# Fitting a helical minibinder to a DUF503 protein

The surface covered by this binder lay mainly across the β-strands of a DUF503 domain-containing protein from Chloroflexota, where alanines and branched hydrophobic side chains sat among polar and charged ones. The binder was a helical protein of 63 residues.

Target sequence: MAIGLLTLHLSIPDCHSLKQKRSRVQPIIARLHREFNIAAAETGRLDQHEEALIQCAALSTNNGEVQAFLQKVVDFTASHWPDIEILQYRIECV

Starting binder sequence: RSAFAFFGGSKNREGLKEFLRILFSMYRSGDYSPREKELIERVFDIFRKANPELYADVKREVQ

Co-folded model of the target and the binder:
């Protein structure tokens, strides 16, 4: 069994308040829940309106499958919100 | 294959509950290094934030 943790570091352009940030980020998290049925939440940079950290978790039989699944989450996010920039992402396995 | 597809291809509550049961089992086993357990703890935090009721249900179940 392998556990994967995806950390997405997002830049949210033209975002001027924490209220606006939440309205931009909440749809992303809700869509990831629907599309992948994963555990996902905003976990960092909570006091910064132009950035967000979203973390997602997955479990599979091996590291390769976990990494491939989480890479699909990354690609999905990039394609469905092209106005939001993924500054970096990291996939960690145990 | 992902954990959700492996556990019956379900994108629902039961697949996430099974994931969390396995997570508790791994954490309690003693087979993981401190660094690996730290990653597992971060995954627990995701569940608590994303699905607090589901987390509480499973924690109660496995006690």
């Amino acid at each position: 069994m392998a556990i994967g943790l995806l950390t997405l570091h997002l830049s949210i352009p033209d975002c001027h308040s924490l209220k606006q940030k939440r309205s931009r980020v909440q749809p992303i998290i809700a869509r990831l829940h629907r599309e992948f049925n994963i555990a996902a939440a905003e976990t960092g940079r909570l006091d910064q309106h132009e950035e967000a950290l979203i973390q997602c978790a997955a479990l599979s039989t091996n590291n390769g499958e976990v990494q491939a699944f989480l890479q699909k989450v990354v690609d999905f996010t990039a394609s469905h919100w092209p106005d939001i920039e993924i500054l970096q992402y990291r996939i960690e396995c145990v | 294959r992902s954990a959700f597809a492996f556990f019956g291809g379900s994108k629902n509550r039961e697949g996430l509950k099974e994931f969390l049961r396995i997570l508790f089992s791994m954490y309690r086993s003693g087979d993981y290094s401190p660094r690996e357990k730290e990653l597992i703890e971060r995954v627990f935090d995701i569940f608590r934030k994303a699905n607090p009721e589901l987390y509480a249900d499973v924690k109660r179940e496995v006690q």

Every structure, and every verdict on whether binding rose, fell or held, was computed rather than measured. Each variant was built from the best design so far, called the parent, and its swaps were carried forward only if it improved on that parent. Target residues are labelled as such below; all others belong to the binder.

## Variant 1: F19D/L39V/I46E

With F19D/L39V/I46E, the binder was predicted to hold the target more loosely. In the parent, F19 of helix 2 lay against target A57, A58 and L59. On helix 3, L39 met target L5, E92 and V94, while I46 covered target A39, A40, Q55 and C56. The variant could not be placed reliably. Burying carboxylates was probably costly, but no single swap could be blamed.

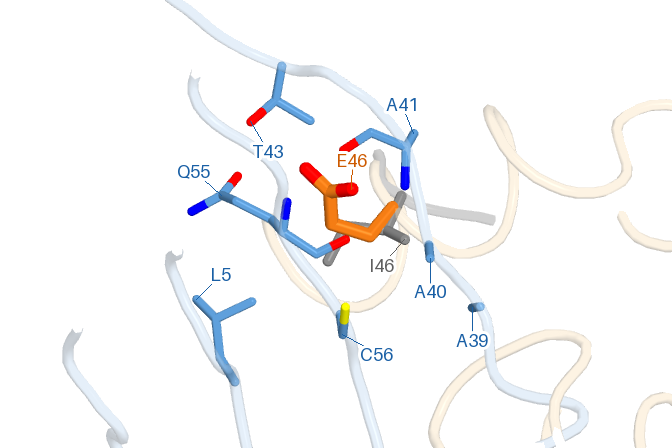
I46E overlaid on the parent's pose near target A39, A40 and Q55, with the old side chain gray, the new one orange and target residues blue. These views use one predicted model apiece and draw its polar contacts as dashes; some don't hold up in repeat predictions, and the text doesn't count them.

## Variant 2: Y32W

In the Y32W variant, the modelled association with the target was weaker than in the parent. Y32, in a loop, had only grazed target V94, and the tryptophan version gave no dependable binding arrangement. So marginal a contact did not explain the loss.

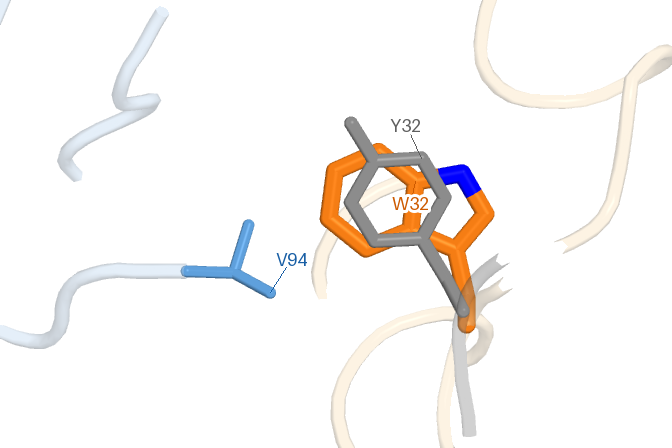
Y32W overlaid on the parent's pose beside target V94.

## Variant 3: R1H

Introduced into the binder, R1H left the predicted affinity about the same. The N-terminal arginine had brushed target S60, T61 and E65, and histidine touched target M1 and T61 just as lightly. Nearby, F4 lost contact with target F69. The terminus appeared to contribute little with either side chain.

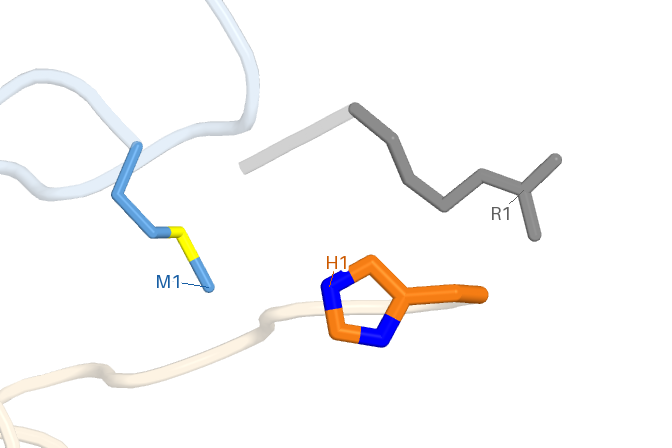
R1H near target M1, with the parent overlaid on the new pose.

## Variant 4: F19W

In this binder, F19W did not appreciably alter computed binding. Tryptophan covered target A57, A58 and L59 as phenylalanine had, suggesting that either aromatic group suited this patch. M26 gained target M1 and I40 gained target I3 and V94, while I46 lost target C56. The parent retained F19.

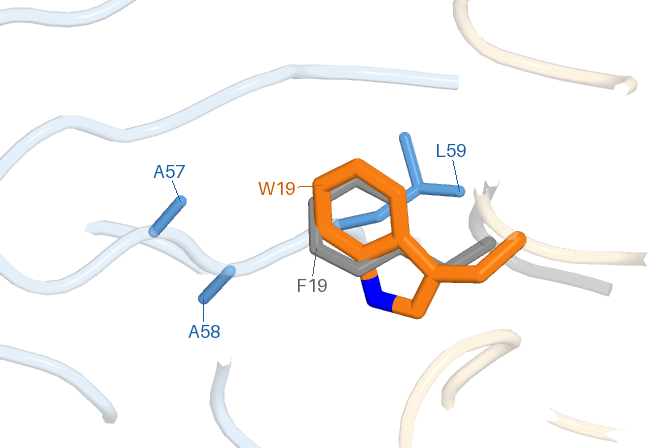
F19W against target A57, A58 and L59.

## Variant 5: F4Y/F7N

F4Y/F7N, compared with the parent, was predicted to enhance affinity for the target. Both swaps lay in helix 1. F4 had rested on target F69, whereas Y4 made no lasting contact, and position 7 made none before or after. The contacts therefore left the gain unexplained. Both swaps were carried forward.

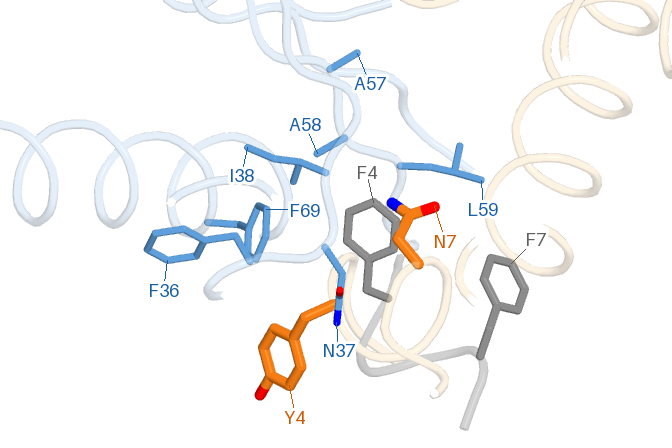
F4Y/F7N, shown with target residues including F36, I38, L59 and F69.

## Variant 6: I22Y

I22Y pushed predicted binding upward. Isoleucine at this helix 2 position had reached only target L59, but tyrosine spanned target M1, I3 and L59, its broad ring probably burying more nonpolar surface. The binder shifted, bringing L16 onto target I38 and separating L23, Y32 and I46 from target I3, V94 and C56, respectively. This variant became the parent.

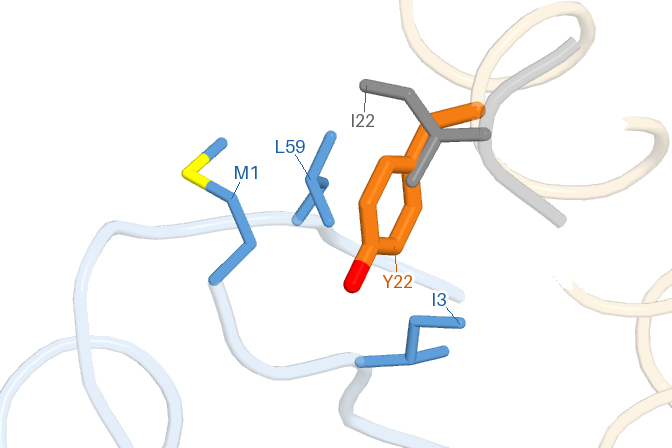
I22Y beside target M1, I3 and L59.

## Variant 7: L16Y/I46Q

With L16Y/I46Q, the binder was predicted to hold the target far more loosely. L16 in helix 2 had contacted target I38, and I46 had covered target A39, A40 and Q55. No reliable complex emerged. A polar amide over the alanines, a bulky ring at position 16, or both may have spoiled the fit.

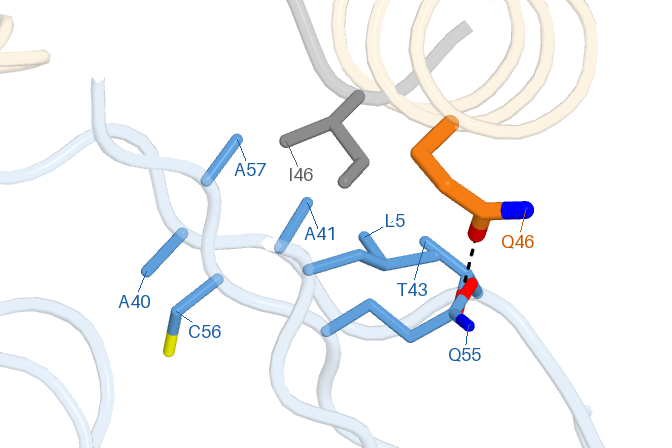
I46Q among target residues including A40, Q55 and C56.

## Variant 8: F19V

In the F19V variant, computed binding was much weaker than in the parent. Phenylalanine had bridged target I3, A57, A58 and L59, of which valine retained only L59. The binder moved, and L23 and V43 replaced Y22 against target I3. Alanines offer little projecting surface, and valine was probably too short to reach them.

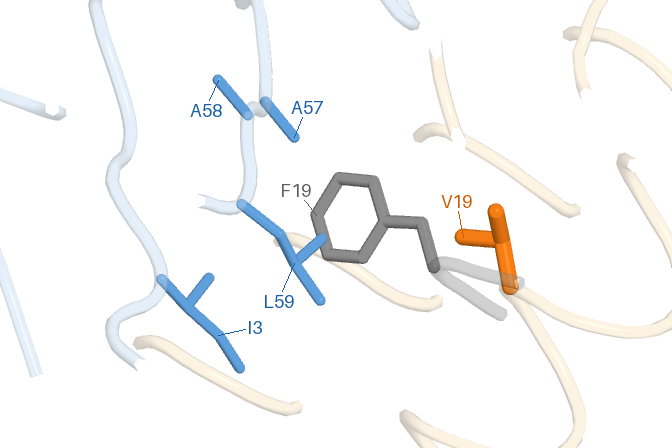
F19V facing target I3, A57, A58 and L59.

## Variant 9: F19H/R42I/F47Q

Introduced together, F19H/R42I/F47Q severely compromised the predicted affinity. H19 met target M1 and L59, abandoning the rest of the phenylalanine's patch. On helix 3, I42 kept target L5 but lost arginine's salt bridge to target E92, and Q47 only skimmed target A39, where F47 had packed. R35 paired with target E92 in the shifted complex but also approached the like charge of target R90. Both lost packing and altered electrostatics could have contributed.

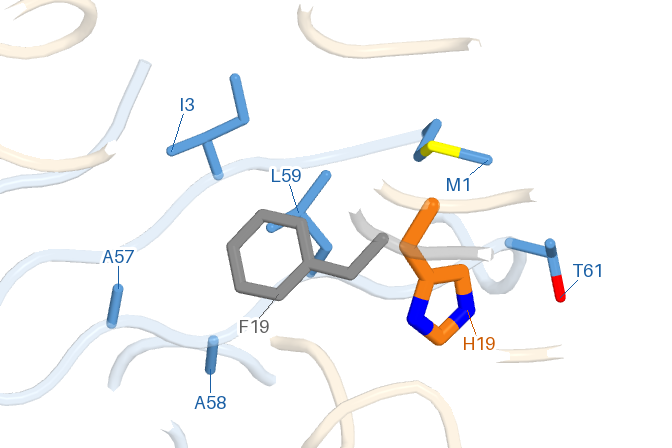
F19H with target residues including M1, I3, A57 and L59.

## Variant 10: F19W/Y22I

In this binder, F19W/Y22I sharply reduced modelled binding. As the binder repositioned, W19 retained only target L59, and I22 kept none of tyrosine's contacts with target M1, I3 and L59. Tryptophan had been tolerated alongside I22 in variant 4, before helix 1 changed. Removing Y22 plausibly mattered, but the share due to each swap remained uncertain.

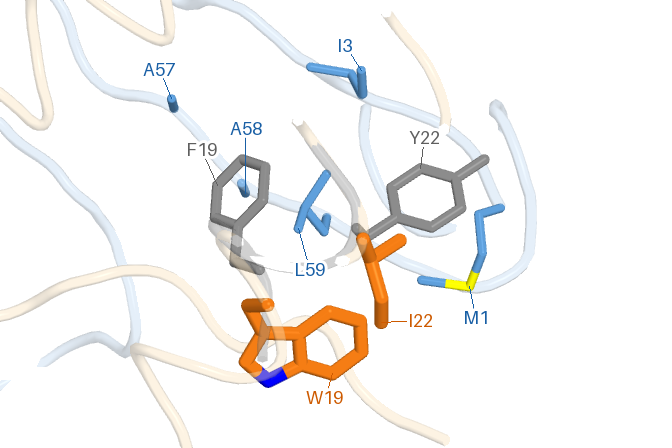
F19W/Y22I near target M1, I3, A57, A58 and L59.

## Variant 11: L16F

L16F, compared with the parent, was predicted to reduce affinity. Leucine had leaned on target I38, whereas phenylalanine found no stable partner, perhaps because its rigid ring fitted poorly there. New contacts elsewhere, including a backbone hydrogen bond between F6 and target I38, apparently did not compensate.

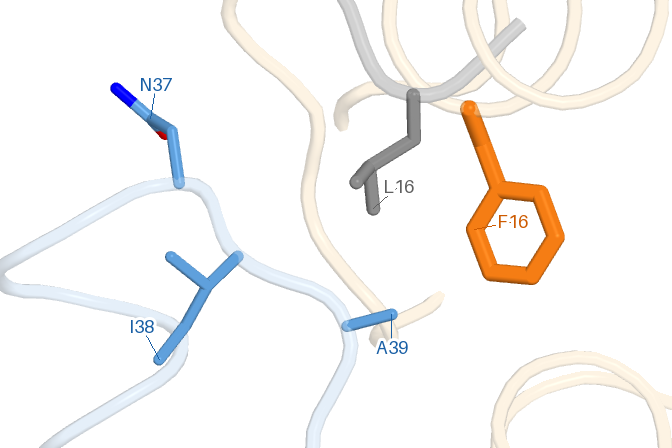
L16F beside target N37, I38 and A39.

## Variant 12: G15S/F19I

G15S/F19I drove predicted binding steeply downward. In helix 2, S15 formed a hydrogen bond to target N37, which glycine had scarcely reached. However, I19 kept only target L59, and L39 lost target L5. The resemblance to F19V pointed to the missing aromatic ring, although the serine was never tested alone.

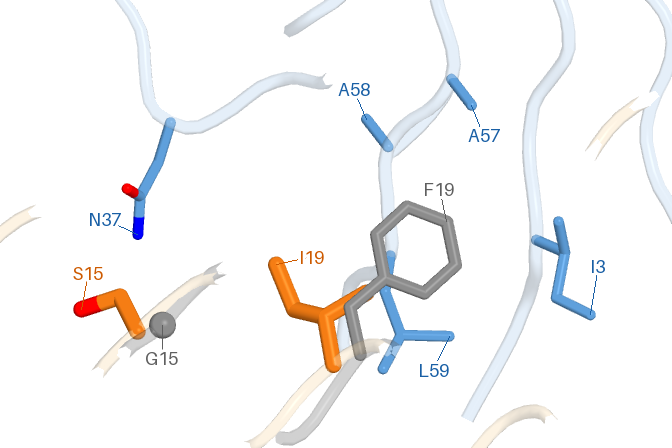
G15S/F19I with target I3, N37, A57, A58 and L59.

## Variant 13: Y22M

With Y22M, the binder was expected to grip the target less tightly. Methionine preserved the contact with target L59 but gave up target M1 and I3, while L23 and Y32 regained target I3 and V94, respectively. Like the original isoleucine, it seemed to supply hydrophobicity without the breadth of tyrosine.

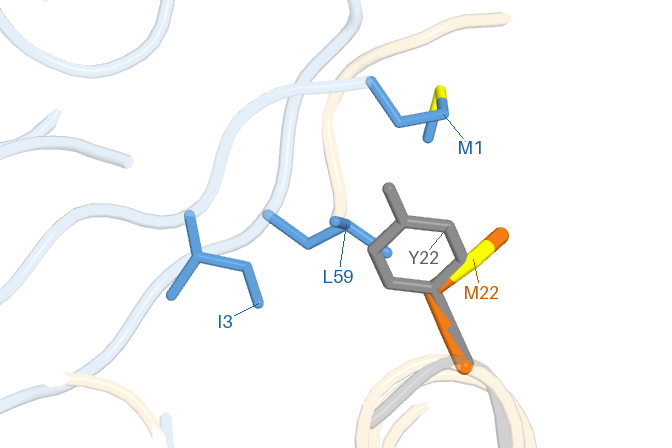
Y22M near target M1, I3 and L59.

## Variant 14: R35F

In the R35F variant, the computed interaction was weaker than in the parent. R35, on helix 3, had hydrogen-bonded to the backbone of target C93. The phenylalanine side chain has no equivalent donor and merely brushed target E92, so a useful polar contact was apparently traded for very little packing.

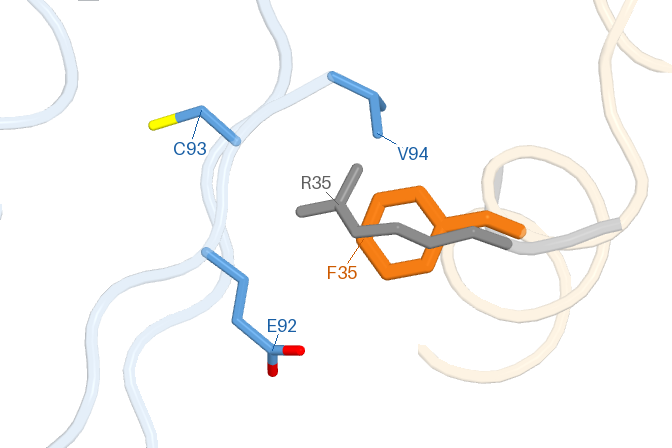
R35F alongside target E92, C93 and V94.

## Variant 15: I46V

Introduced into the binder, I46V improved the predicted affinity. Valine, one carbon smaller, still covered target A39, A40 and Q55. Elsewhere, N12 gained target N37, L39 gained target C93 and V43 gained target I3. Trimming the side chain while keeping it nonpolar may have let helix 3 settle more snugly. The swap was retained.

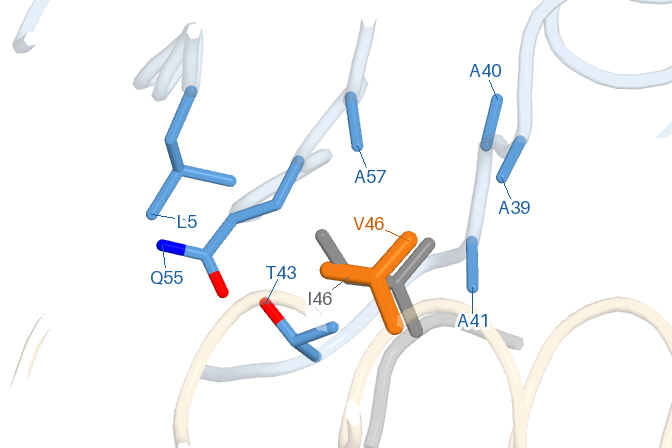
I46V among target residues including A39, A40 and Q55.

## Variant 16: S10A/L39I/A50M

In this binder, S10A/L39I/A50M boosted modelled binding. Position 10 in helix 2 had no persistent target contact either way, and I39 kept target L5, E92 and V94 while releasing target C93. On helix 3, A50 had hardly reached target A40 and A41, but the longer methionine lay against target H33 and A39. Among other adjustments, Y22 gained a hydrogen bond to the backbone of target M1. Methionine's reach was a plausible but unisolated contributor, and all three swaps entered the parent.

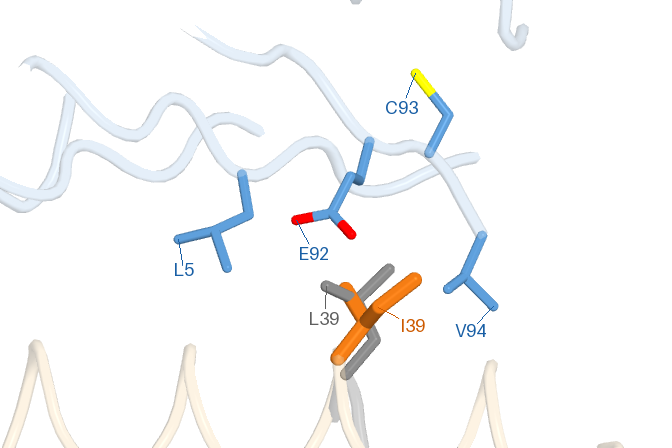
L39I against target L5, E92, C93 and V94.

## Variant 17: I39R

I39R sent predicted binding far downward. Isoleucine had nestled among target L5, E92 and V94, but arginine touched only the last. It formed no salt bridge with target E92, and the one R35 made in the parent broke as the binder shifted. Despite the neighbouring acid, this site seemed to prefer compact hydrophobic packing.

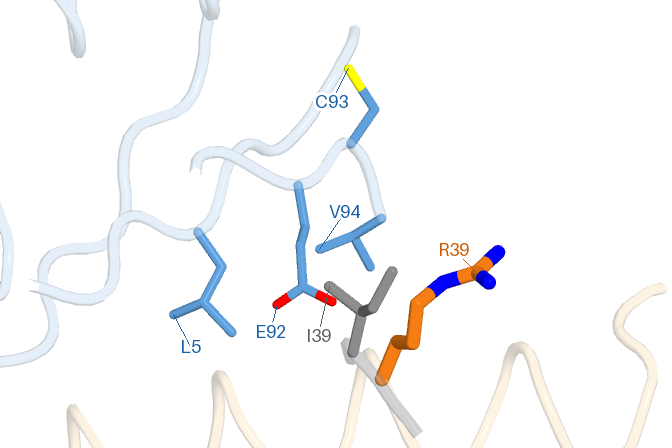
I39R near target L5, E92, C93 and V94.

## Variant 18: N7S/I40W/V46N

With N7S/I40W/V46N, the binder was predicted to attach far more loosely. N7 had lacked a regular target partner, I40 on helix 3 had grazed target I3 and V94, and V46 had covered target A39, A40 and Q55. The variant had no trustworthy placement. A polar residue at position 46 again accompanied a loss, though crowding by W40 was also possible.

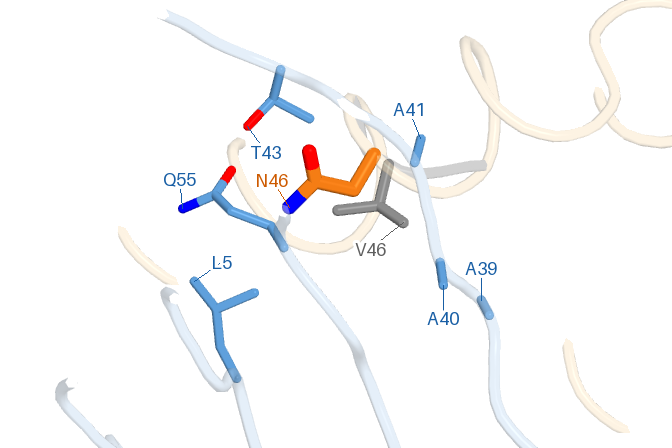
V46N overlaid on the parent's pose near target A39, A40 and Q55.

## Variant 19: N7L/Y22I/R35E

N7L/Y22I/R35E, compared with the parent, was predicted to lower affinity. L7 gained a backbone hydrogen bond with target I38. However, I22 kept only target L59, forfeiting tyrosine's hydrogen bond and wider packing, and E35 could not replace arginine's salt bridge to target E92. These losses echoed variants 13 and 14, although their separate costs were unresolved.

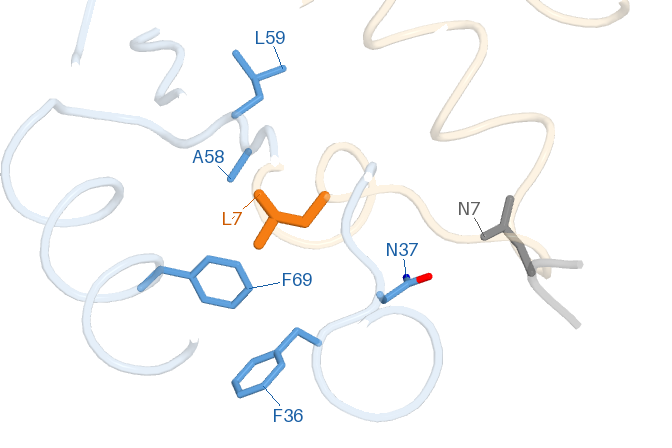
N7L with target F36, N37, A58, L59 and F69, the parent overlaid on the new pose.

## What this target wants from a binder

The best design was variant 16, carrying F4Y/F7N/S10A/I22Y/L39I/I46V/A50M relative to the start. Its predicted binding was far better than the starting design's, and its interface was modelled with confidence.

Final binder sequence: RSAYAFNGGAKNREGLKEFLRYLFSMYRSGDYSPREKEIIERVFDVFRKMNPELYADVKREVQ

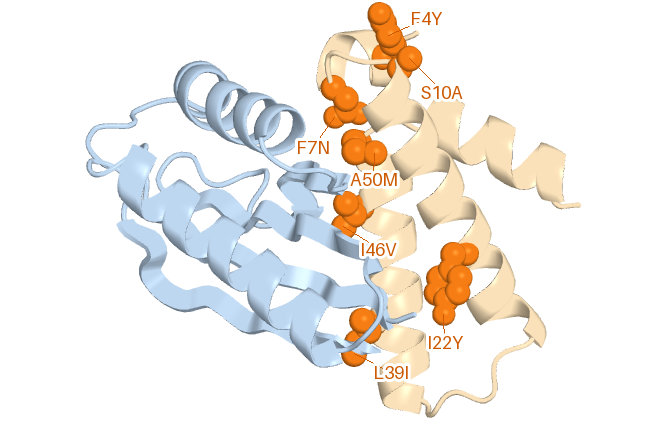
The final complex, with the target pale blue, the binder pale orange and side chains that differ from the start as orange spheres.

On helix 2, the predictions favored aromatic side chains: phenylalanine at position 19 over target I3, A57, A58 and L59, and tyrosine at 22 across target M1, I3 and L59. Tryptophan at 19 was tolerated in the starting background but brought no advantage. At position 16, leucine was preferred to phenylalanine.

On helix 3, they favored compact, branched hydrophobic residues, with I39 against target L5 and V94 and V46 over target A39 and A40. F47 and M50 extended the packing around target A39, with M50 also reaching target H33, although neither position was tested alone. Beside this nonpolar band, R35 and R42 paired with target E92.

The predictions argued against aliphatic replacements at 19 or 22, arginine at 39, tryptophan at 32 and removal of R35. Polar residues at 46 also looked unfavorable, though they appeared only alongside other swaps. Overall, the models favored broad rings from one helix, snug nonpolar packing from the next, and positive charge flanking that packing.